# Editing a nanobody against an Alistipes MmcQ-like protein

Target, the MmcQ-like protein from Alistipes indistinctus: MDILELREYCLALPLAEETTPFDEMTLVYKVAGKMFLLTDMADFRWINVKCDPDRAVELRDRYAEVKEGYHMNKRHWNTVDMAGNLPEPLIREWILDSYRLVVNSLPRAKRETLLRLLEEDKT

Starting nanobody, numbered sequentially along its chain: QVQLVESGGGLVQAGGTLKLSCAASGSNLSDLLVAWYRQAPGKQRELVASIPLRGRNYYADSVKGRFTISKDNAENTLYLRMNSLKPEDTAVYYCKALEPSLPDDPTYWGQGTQVTVSS

Backbone model:
């Protein structure tokens, strides 16, 4: 997966936005103002995605490409090496999981709307 | 909850050197994204340099080769070493931090430190 494919996948998620909130090179994908993915467009080698804390530890143990979130809350974030041998469908799954975690943290009305839109996109 | 305090600004002649410091409190600098910005009179605030999560530091074209961003996690301090200063570098310099692990991705700014470069 390259950065253009990443961008297309992230922006296809309901109401996802691309921002550069920090510097010109740090890409952040948000839904409802909350980050679900962070990466560097100047040297695209990794992504940071939200993950359930217990799942995050499991993934780090299972995959050499998965590390604690660098410069981020290690409990809730994983860094995924994009230059490794991970199957692209697995990376897409982890991005979607991160998006869902953020959406599930939203107020009920917004959460229900986004989850419904996400199911409609599967058809 | 994160507080940032800049220091090290002042008046310097063209070609001179300054080292700016930004002391962080309320969070560990190792958990933050950090950058230096500046704002010249009558201009918008612009990025000067930043430290990415991984890889090489970023520098604005106008300061490449002259400025160096660094951080010391043990001192919880961000630095900007400015060499070969020019009058065009005259601005208020701000440190910025982003705490990406918190809801709403809070960003924090320091109060700024004035750098004045005389010819």
């Amino acid at each position: 997966m390259d950065i253009l494919e990443l961008r297309e996948y992230c922006l296809a998620l309901p109401l996802a936005e691309e921002t550069t909130p920090f510097d010109e090179m740090t890409l952040v994908y948000k839904v409802a103002g909350k980050m679900f993915l962070l990466t560097d467009m100047a040297d695209f080698r990794w992504i940071n995605v939200k993950c359930d804390p217990d799942r995050a530890v499991e993934l780090r143990d299972r995959y050499a490409e998965v590390k604690e979130g660098y410069h981020m809350n290690k409990r809730h974030w994983n860094t995924v090496d994009m230059a490794g041998n991970l199957p692209e469908p697995l990376i897409r799954e982890w991005i979607l999981d991160s998006y869902r975690l953020v959406v599930n943290s939203l107020p009920r009305a917004k959460r229900e709307t986004l989850l419904r839109l996400l199911e409609e996109d599967k058809t | 909850q994160v507080q940032l305090v800049e220091s090290g600004g002042g008046l310097v002649q063209a070609g001179g050197t300054l080292k700016l410091s930004c002391a962080a409190s309320g969070s560990n600098l190792s958990d933050l994204l950090v950058a230096w910005y500046r704002q010249a009179p009558g201009k918008q605030r612009e990025l000067v340099a930043s430290i990415p999560l991984r890889g090489r530091n970023y520098y604005a074209d106008s300061v490449k080769g002259r400025f160096t961003i660094s951080k010391d996690n043990a001192e919880n301090t961000l630095y900007l070493r400015m060499n070969s200063l020019k009058p065009e570098d005259t601005a208020v310099y701000y440190c910025k931090a982003l705490e990406p692990s918190l809801p709403d991705d809070p960003t924090y700014w320091g109060q700024g430190t004035q750098v004045t470069v005389s010819s």

All structures and effects here are computed, not measured, and come from comparing predicted interfaces.

## Design 1: Y58R

Y58R, in CDR2, leaves predicted affinity about the same. The starting nanobody has no reliable docking position, so there are no old contacts to compare. The new arginine forms salt bridges with target D23 and D40, a sensible charge match that brings no overall gain here. The starting sequence remains the template.

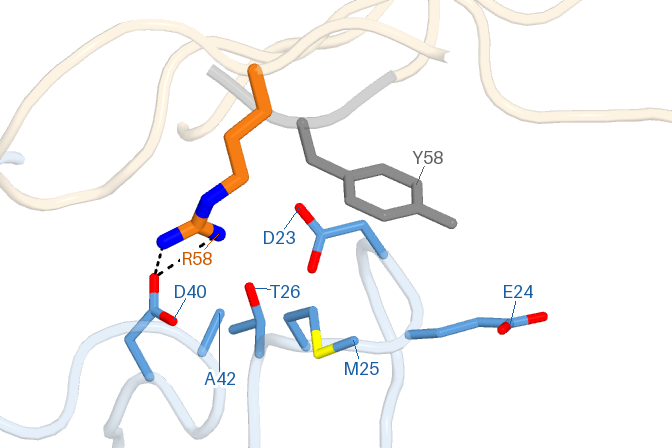
Y58R near target D23, M25 and D40, with the old side chain gray, the new one orange and target residues blue. Throughout, dashed lines are the polar contacts of just the one model drawn; the discussion ignores those that don't recur across predictions.

## Design 2: L29I and A97V

With L29I in CDR1 and A97V in CDR3, the predicted effect is neutral. Both edits introduce branched hydrophobic side chains, but I29 finds no lasting partner and V97 only grazes target F22. Neither is kept.

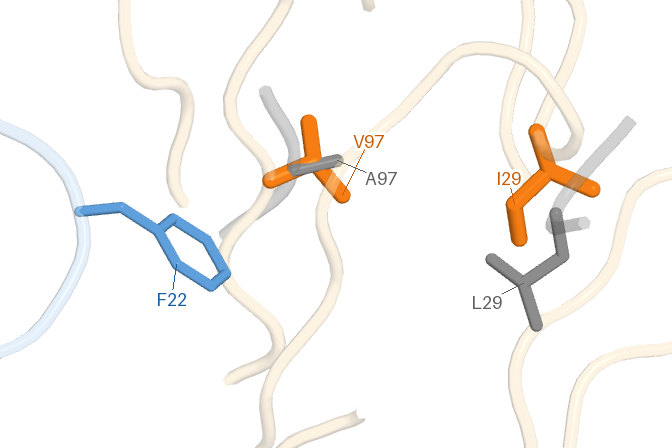
A97V and L29I, shown with target F22.

## Design 3: R54F and D104G

R54F in CDR2 and D104G in CDR3 are together predicted to diminish binding. Each removes a charge, and glycine also allows more backbone movement. The placement is uncertain before and after, so contacts cannot tell us which change matters. Both are dropped.

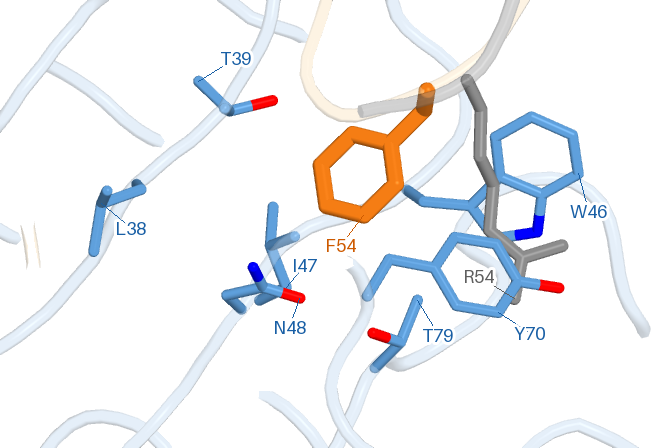
R54F with target L38, W46, N48, Y70 and T79.

## Design 4: L33Y and S50K

Combining L33Y in CDR1 with S50K in CDR2 gives lower predicted affinity. Both side chains grow and one gains a positive charge, but there is no dependable pose from which to diagnose the loss. The template stays as it is.

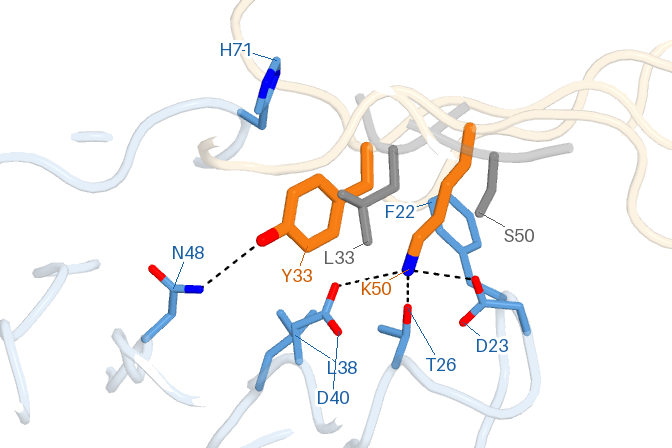
L33Y and S50K with target F22, D23, D40 and H71.

## Design 5: S30G and D105R

S30G in CDR1 plus D105R in CDR3 makes little predicted difference. Removing a small side chain and reversing a charge still leaves the docking unresolved, and neither edit goes forward.

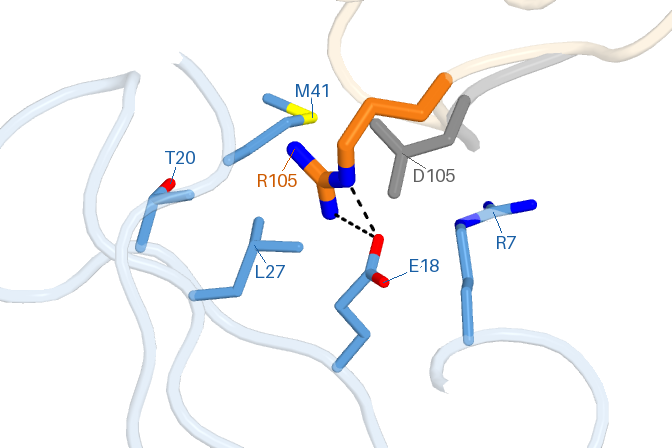
D105R with target R7, E18 and T20, the old binder overlaid on the new pose.

## Design 6: D105I

For D105I, the predicted effect is negative. A hydrophobic side chain replaces the CDR3 carboxylate, but the nanobody is placed too uncertainly to identify a lost interaction. The template keeps its aspartate.

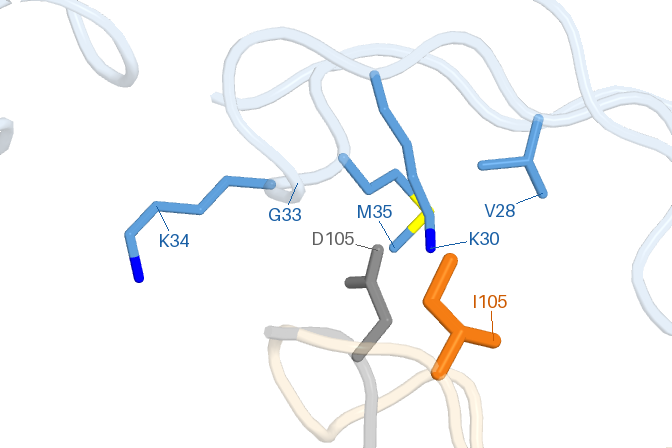
D105I with target K30, K34 and M35.

## Design 7: P52I and P100Y

P52I in CDR2 and P100Y in CDR3 leave the modelled interface roughly level with the template. Replacing prolines frees the backbone, and both newcomers offer more surface for packing, yet no settled binding mode emerges. Both prolines stay.

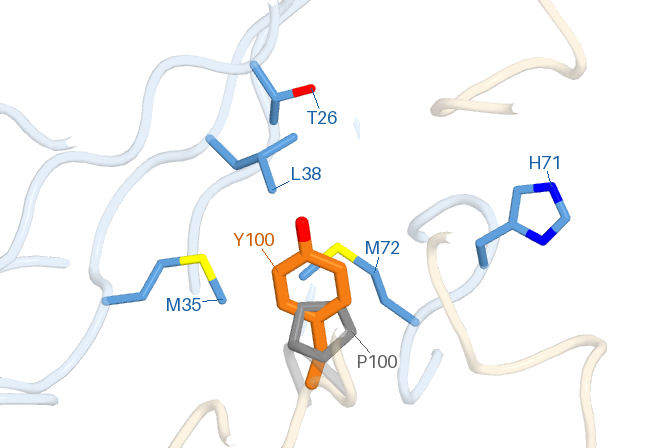
P100Y with target M35, L38, H71 and M72.

## Design 8: L32H and L33Y

With L32H and L33Y, neighbours in CDR1, the modelled interface deteriorates. There are again no trustworthy contacts to explain it. L33Y has now appeared in two unfavorable pairs, which casts suspicion on it without isolating it. The leucines are retained.

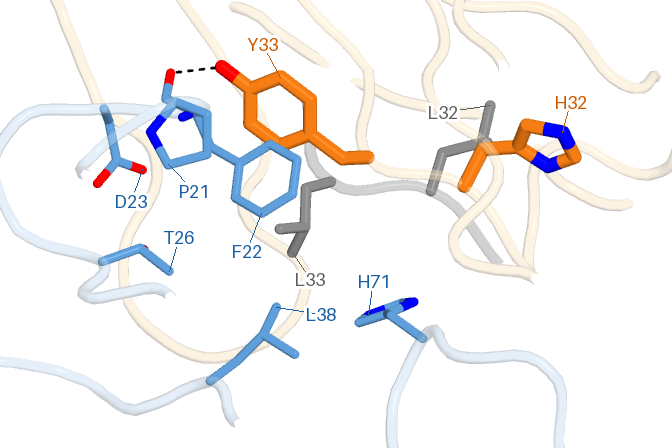
L33Y and L32H with target F22, D23 and H71.

## Design 9: D31P

D31P is predicted to diminish binding. Proline removes both a charge and a backbone NH from CDR1 while restricting the loop's shape. Any of these could matter, and the uncertain pose cannot separate them. The edit is discarded.

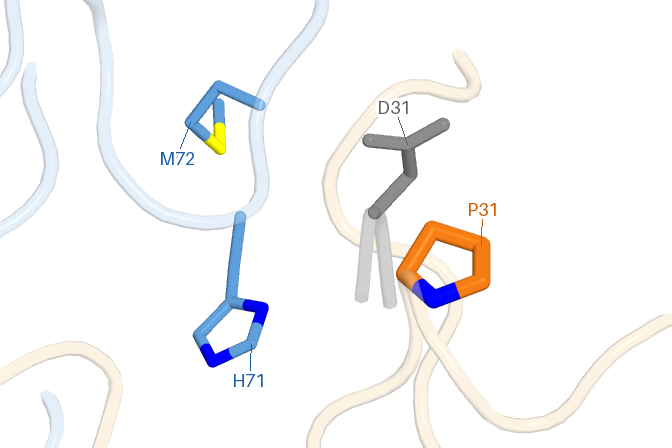
D31P with target H71 and M72.

## Design 10: P103F

P103F, in CDR3, improves the modelled interface. Where the template had no reliable pose, F103 now rests against target S105 and hydrogen-bonds through its own backbone to target K34. The added packing surface may help, as may releasing the proline's constraint on the loop. This design becomes the template.

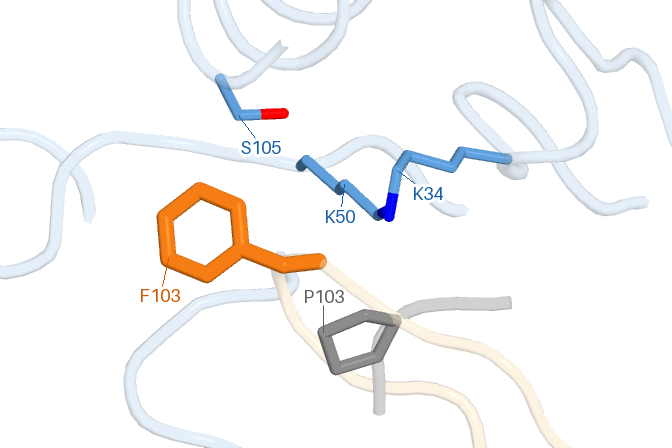
P103F with target K34, K50 and S105.

## Design 11: L53E and Y58R

Predicted affinity is higher with L53E and Y58R, both in CDR2. L53 packed against target L38 and T39. E53 instead lies against target W46, G69, Y70 and M72, hydrogen-bonding to N48 and to the backbone of Y70 and H71. That site seems to suit a side chain with a carbon stem for packing and a polar tip.

At position 58, tyrosine's hydrogen bond to target E24 gives way to arginine's salt bridges with D23 and D40, while packing on M25 survives. Nearby, binder S50 gains contact with target F22, and binder R54 gains hydrogen bonds to target T79 and the E68 backbone. Binder P52 loses its backbone bond to target H71.

Y58R was neutral in the starting sequence, but the background has changed, so this comparison cannot divide the credit. Both edits join the template.

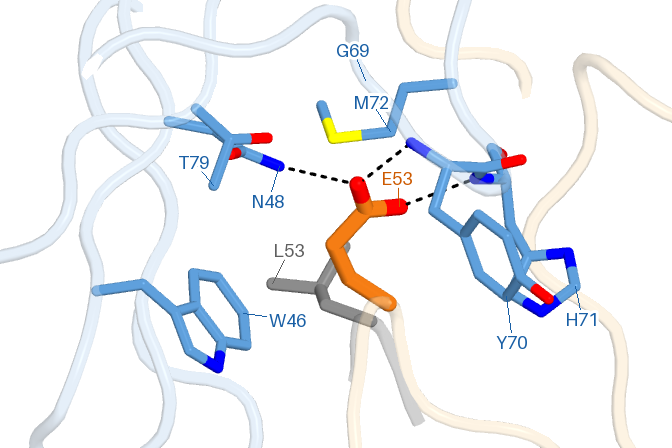
L53E with target W46, N48, Y70, H71 and M72.

## Design 12: R58S

R58S makes the modelled interface deteriorate sharply. The salt bridges to target D23 and D40 disappear along with the packing on M25, and serine makes no stable contact in their place. Binder R54 also loses its bond to target T79. This single edit shows how much the template depends on R58, probably for both its reach and its charge. Arginine stays.

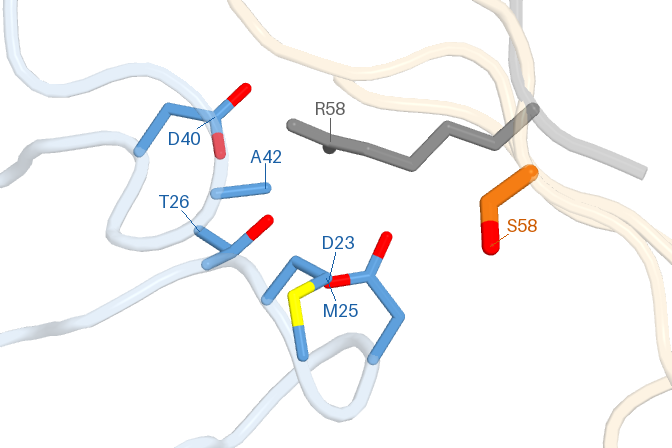
R58S with target D23, M25 and D40.

## Design 13: D105E

Predicted affinity is lower for D105E. Like the aspartate, E105 packs on target M35 and hydrogen-bonds to its backbone. It even adds packing on target K34 and a salt bridge to target K50, while binder E53 gains contact with target H71. However, binder L102 comes away from target L101. The longer side chain might shift CDR3, but the contacts do not clearly explain the decline. D105 is retained.

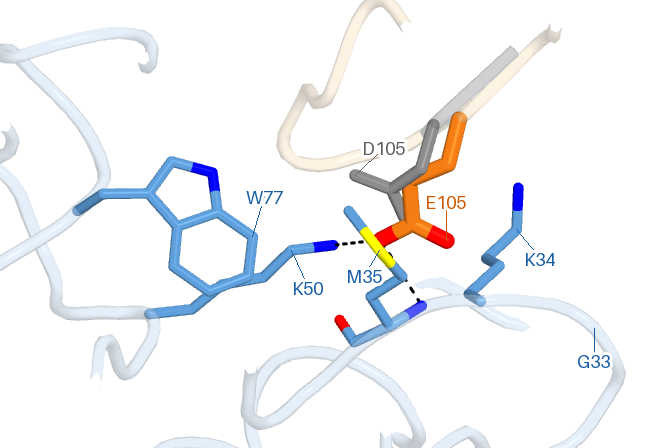
D105E with target K34, M35 and K50.

## Design 14: F103L and D105V

Together, F103L and D105V have essentially no predicted effect. Position 103 trades its contact with target S105 and its backbone bond to K34 for packing on K34 and W77 and a backbone bond with M35. V105 packs on target K30 and M35 but lacks the aspartate's hydrogen bond.

Elsewhere, binder L98 reaches target P21, and binder S30 and E53 make new contacts with target H71. Binder I51 leaves H71, and E53 loses its bonds to the backbone of Y70 and H71. Gains and losses appear to cancel, and the template is unchanged.

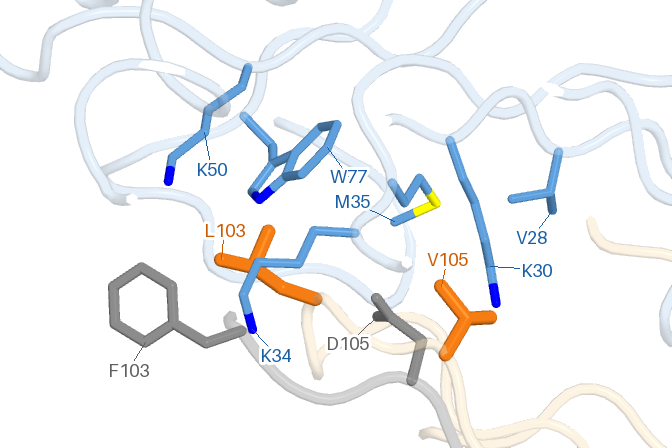
F103L and D105V with target K30, K34, M35 and W77, the old binder overlaid on the new pose.

## Design 15: S50D and L98F

The predicted effect of S50D in CDR2 with L98F in CDR3 is negative. Binder S50 packed on target F22 and D23 and hydrogen-bonded to D23. D50 keeps the F22 contact but puts a negative charge beside D23, and framework residue L47 also loses touch with that aspartate.

F98 adds target P21 to the leucine's contacts with F22 and M35, and binder E53 picks up target H71. Charge repulsion is the likeliest cause of the loss, although the pairing leaves L98F's own effect unknown. Neither edit is adopted.

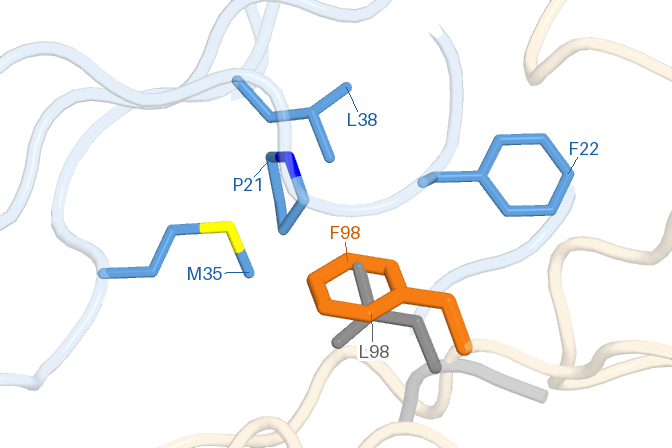
L98F with target P21, F22 and M35.

## Design 16: R54H

R54H is predicted to boost binding. Histidine preserves the arginine's packing on target W46, Y70 and T79, but exchanges its hydrogen bonds to T79 and the E68 backbone for a bond to N48. Neighbouring binder E53 also gains packing on target L38. A compact, polar ring may fit this aromatic patch better than a long, flexible cation. Phenylalanine here was part of an unfavorable pair in design 3, so there is no case for rings in general. H54 enters the template.

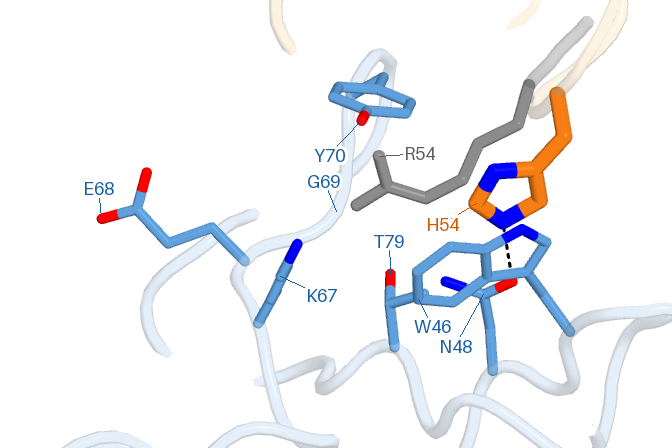
R54H with target W46, N48, Y70 and T79.

## Design 17: L102Q

With L102Q in CDR3, the modelled interface improves. Glutamine makes the same contacts as leucine, packing on target H76 and bonding through its backbone to target K50. The changes are next door: binder P100 gains packing on target M35, and the backbone bond of binder F103 moves from target K34 to K50. A small adjustment of the loop may be responsible, since the glutamine's own contacts do not explain the gain. The edit is kept.

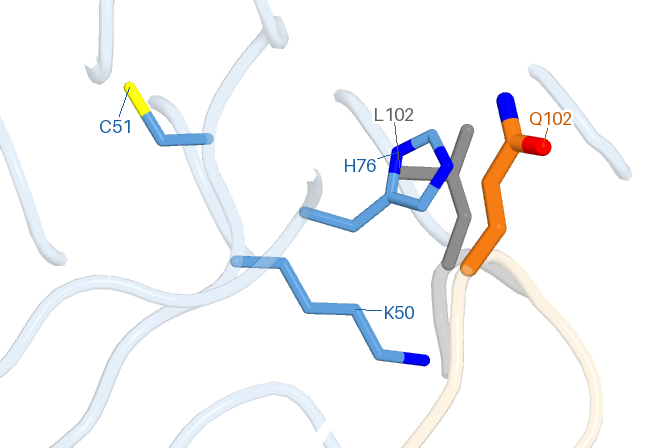
L102Q with target K50, C51 and H76.

## The resulting nanobody

The best design overall is design 17, carrying L53E, R54H, Y58R, L102Q and P103F: QVQLVESGGGLVQAGGTLKLSCAASGSNLSDLLVAWYRQAPGKQRELVASIPEHGRNRYADSVKGRFTISKDNAENTLYLRMNSLKPEDTAVYYCKALEPSQFDDPTYWGQGTQVTVSS

Its predicted binding is far better than that of the starting sequence, and its interface is modelled with confidence.

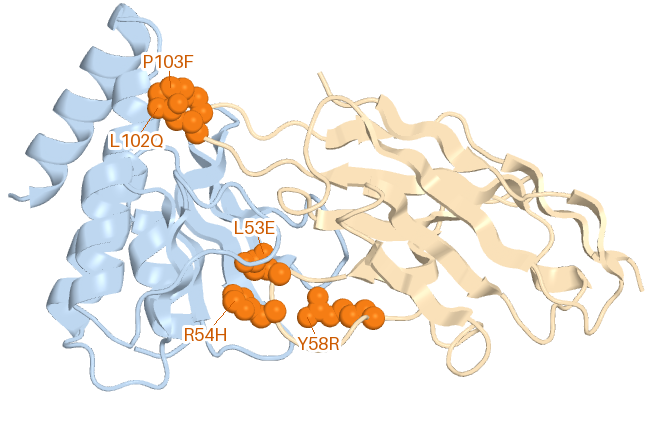
The final complex, with the target pale blue, the binder pale orange and side chains that differ from the start as orange spheres.

## What this target wants from a binder

The clearest predicted preference is for a long, positive side chain at binder position 58, where arginine pairs with target D23 and D40. Also in CDR2, the predictions favor glutamate at 53 and histidine at 54, which pack around target W46 and Y70, with E53 hydrogen-bonding to N48 and exposed backbone. A small, neutral serine at 50 suits target D23.

Unedited residues supply much of the remaining modelled interface. Binder L33, A35, K96 and L98 surround target F22, the backbone of L32 and L33 pairs with target H71, and D31 forms a salt bridge with target K74.

In CDR3, binder P100 packs on target M35, M72 and W77. The predictions favor glutamine at 102 and phenylalanine at 103, both bonding through their backbone to target K50, although leucine at 103 is tolerated alongside V105. Acidic D104 and D105 meet target K34 and K50, respectively.

The predictions argue against cutting R58 back to serine, putting proline at 31, or using glutamate or isoleucine at 105. An acid at 50 and tyrosine at 33 also look risky, though both were tried only alongside other edits.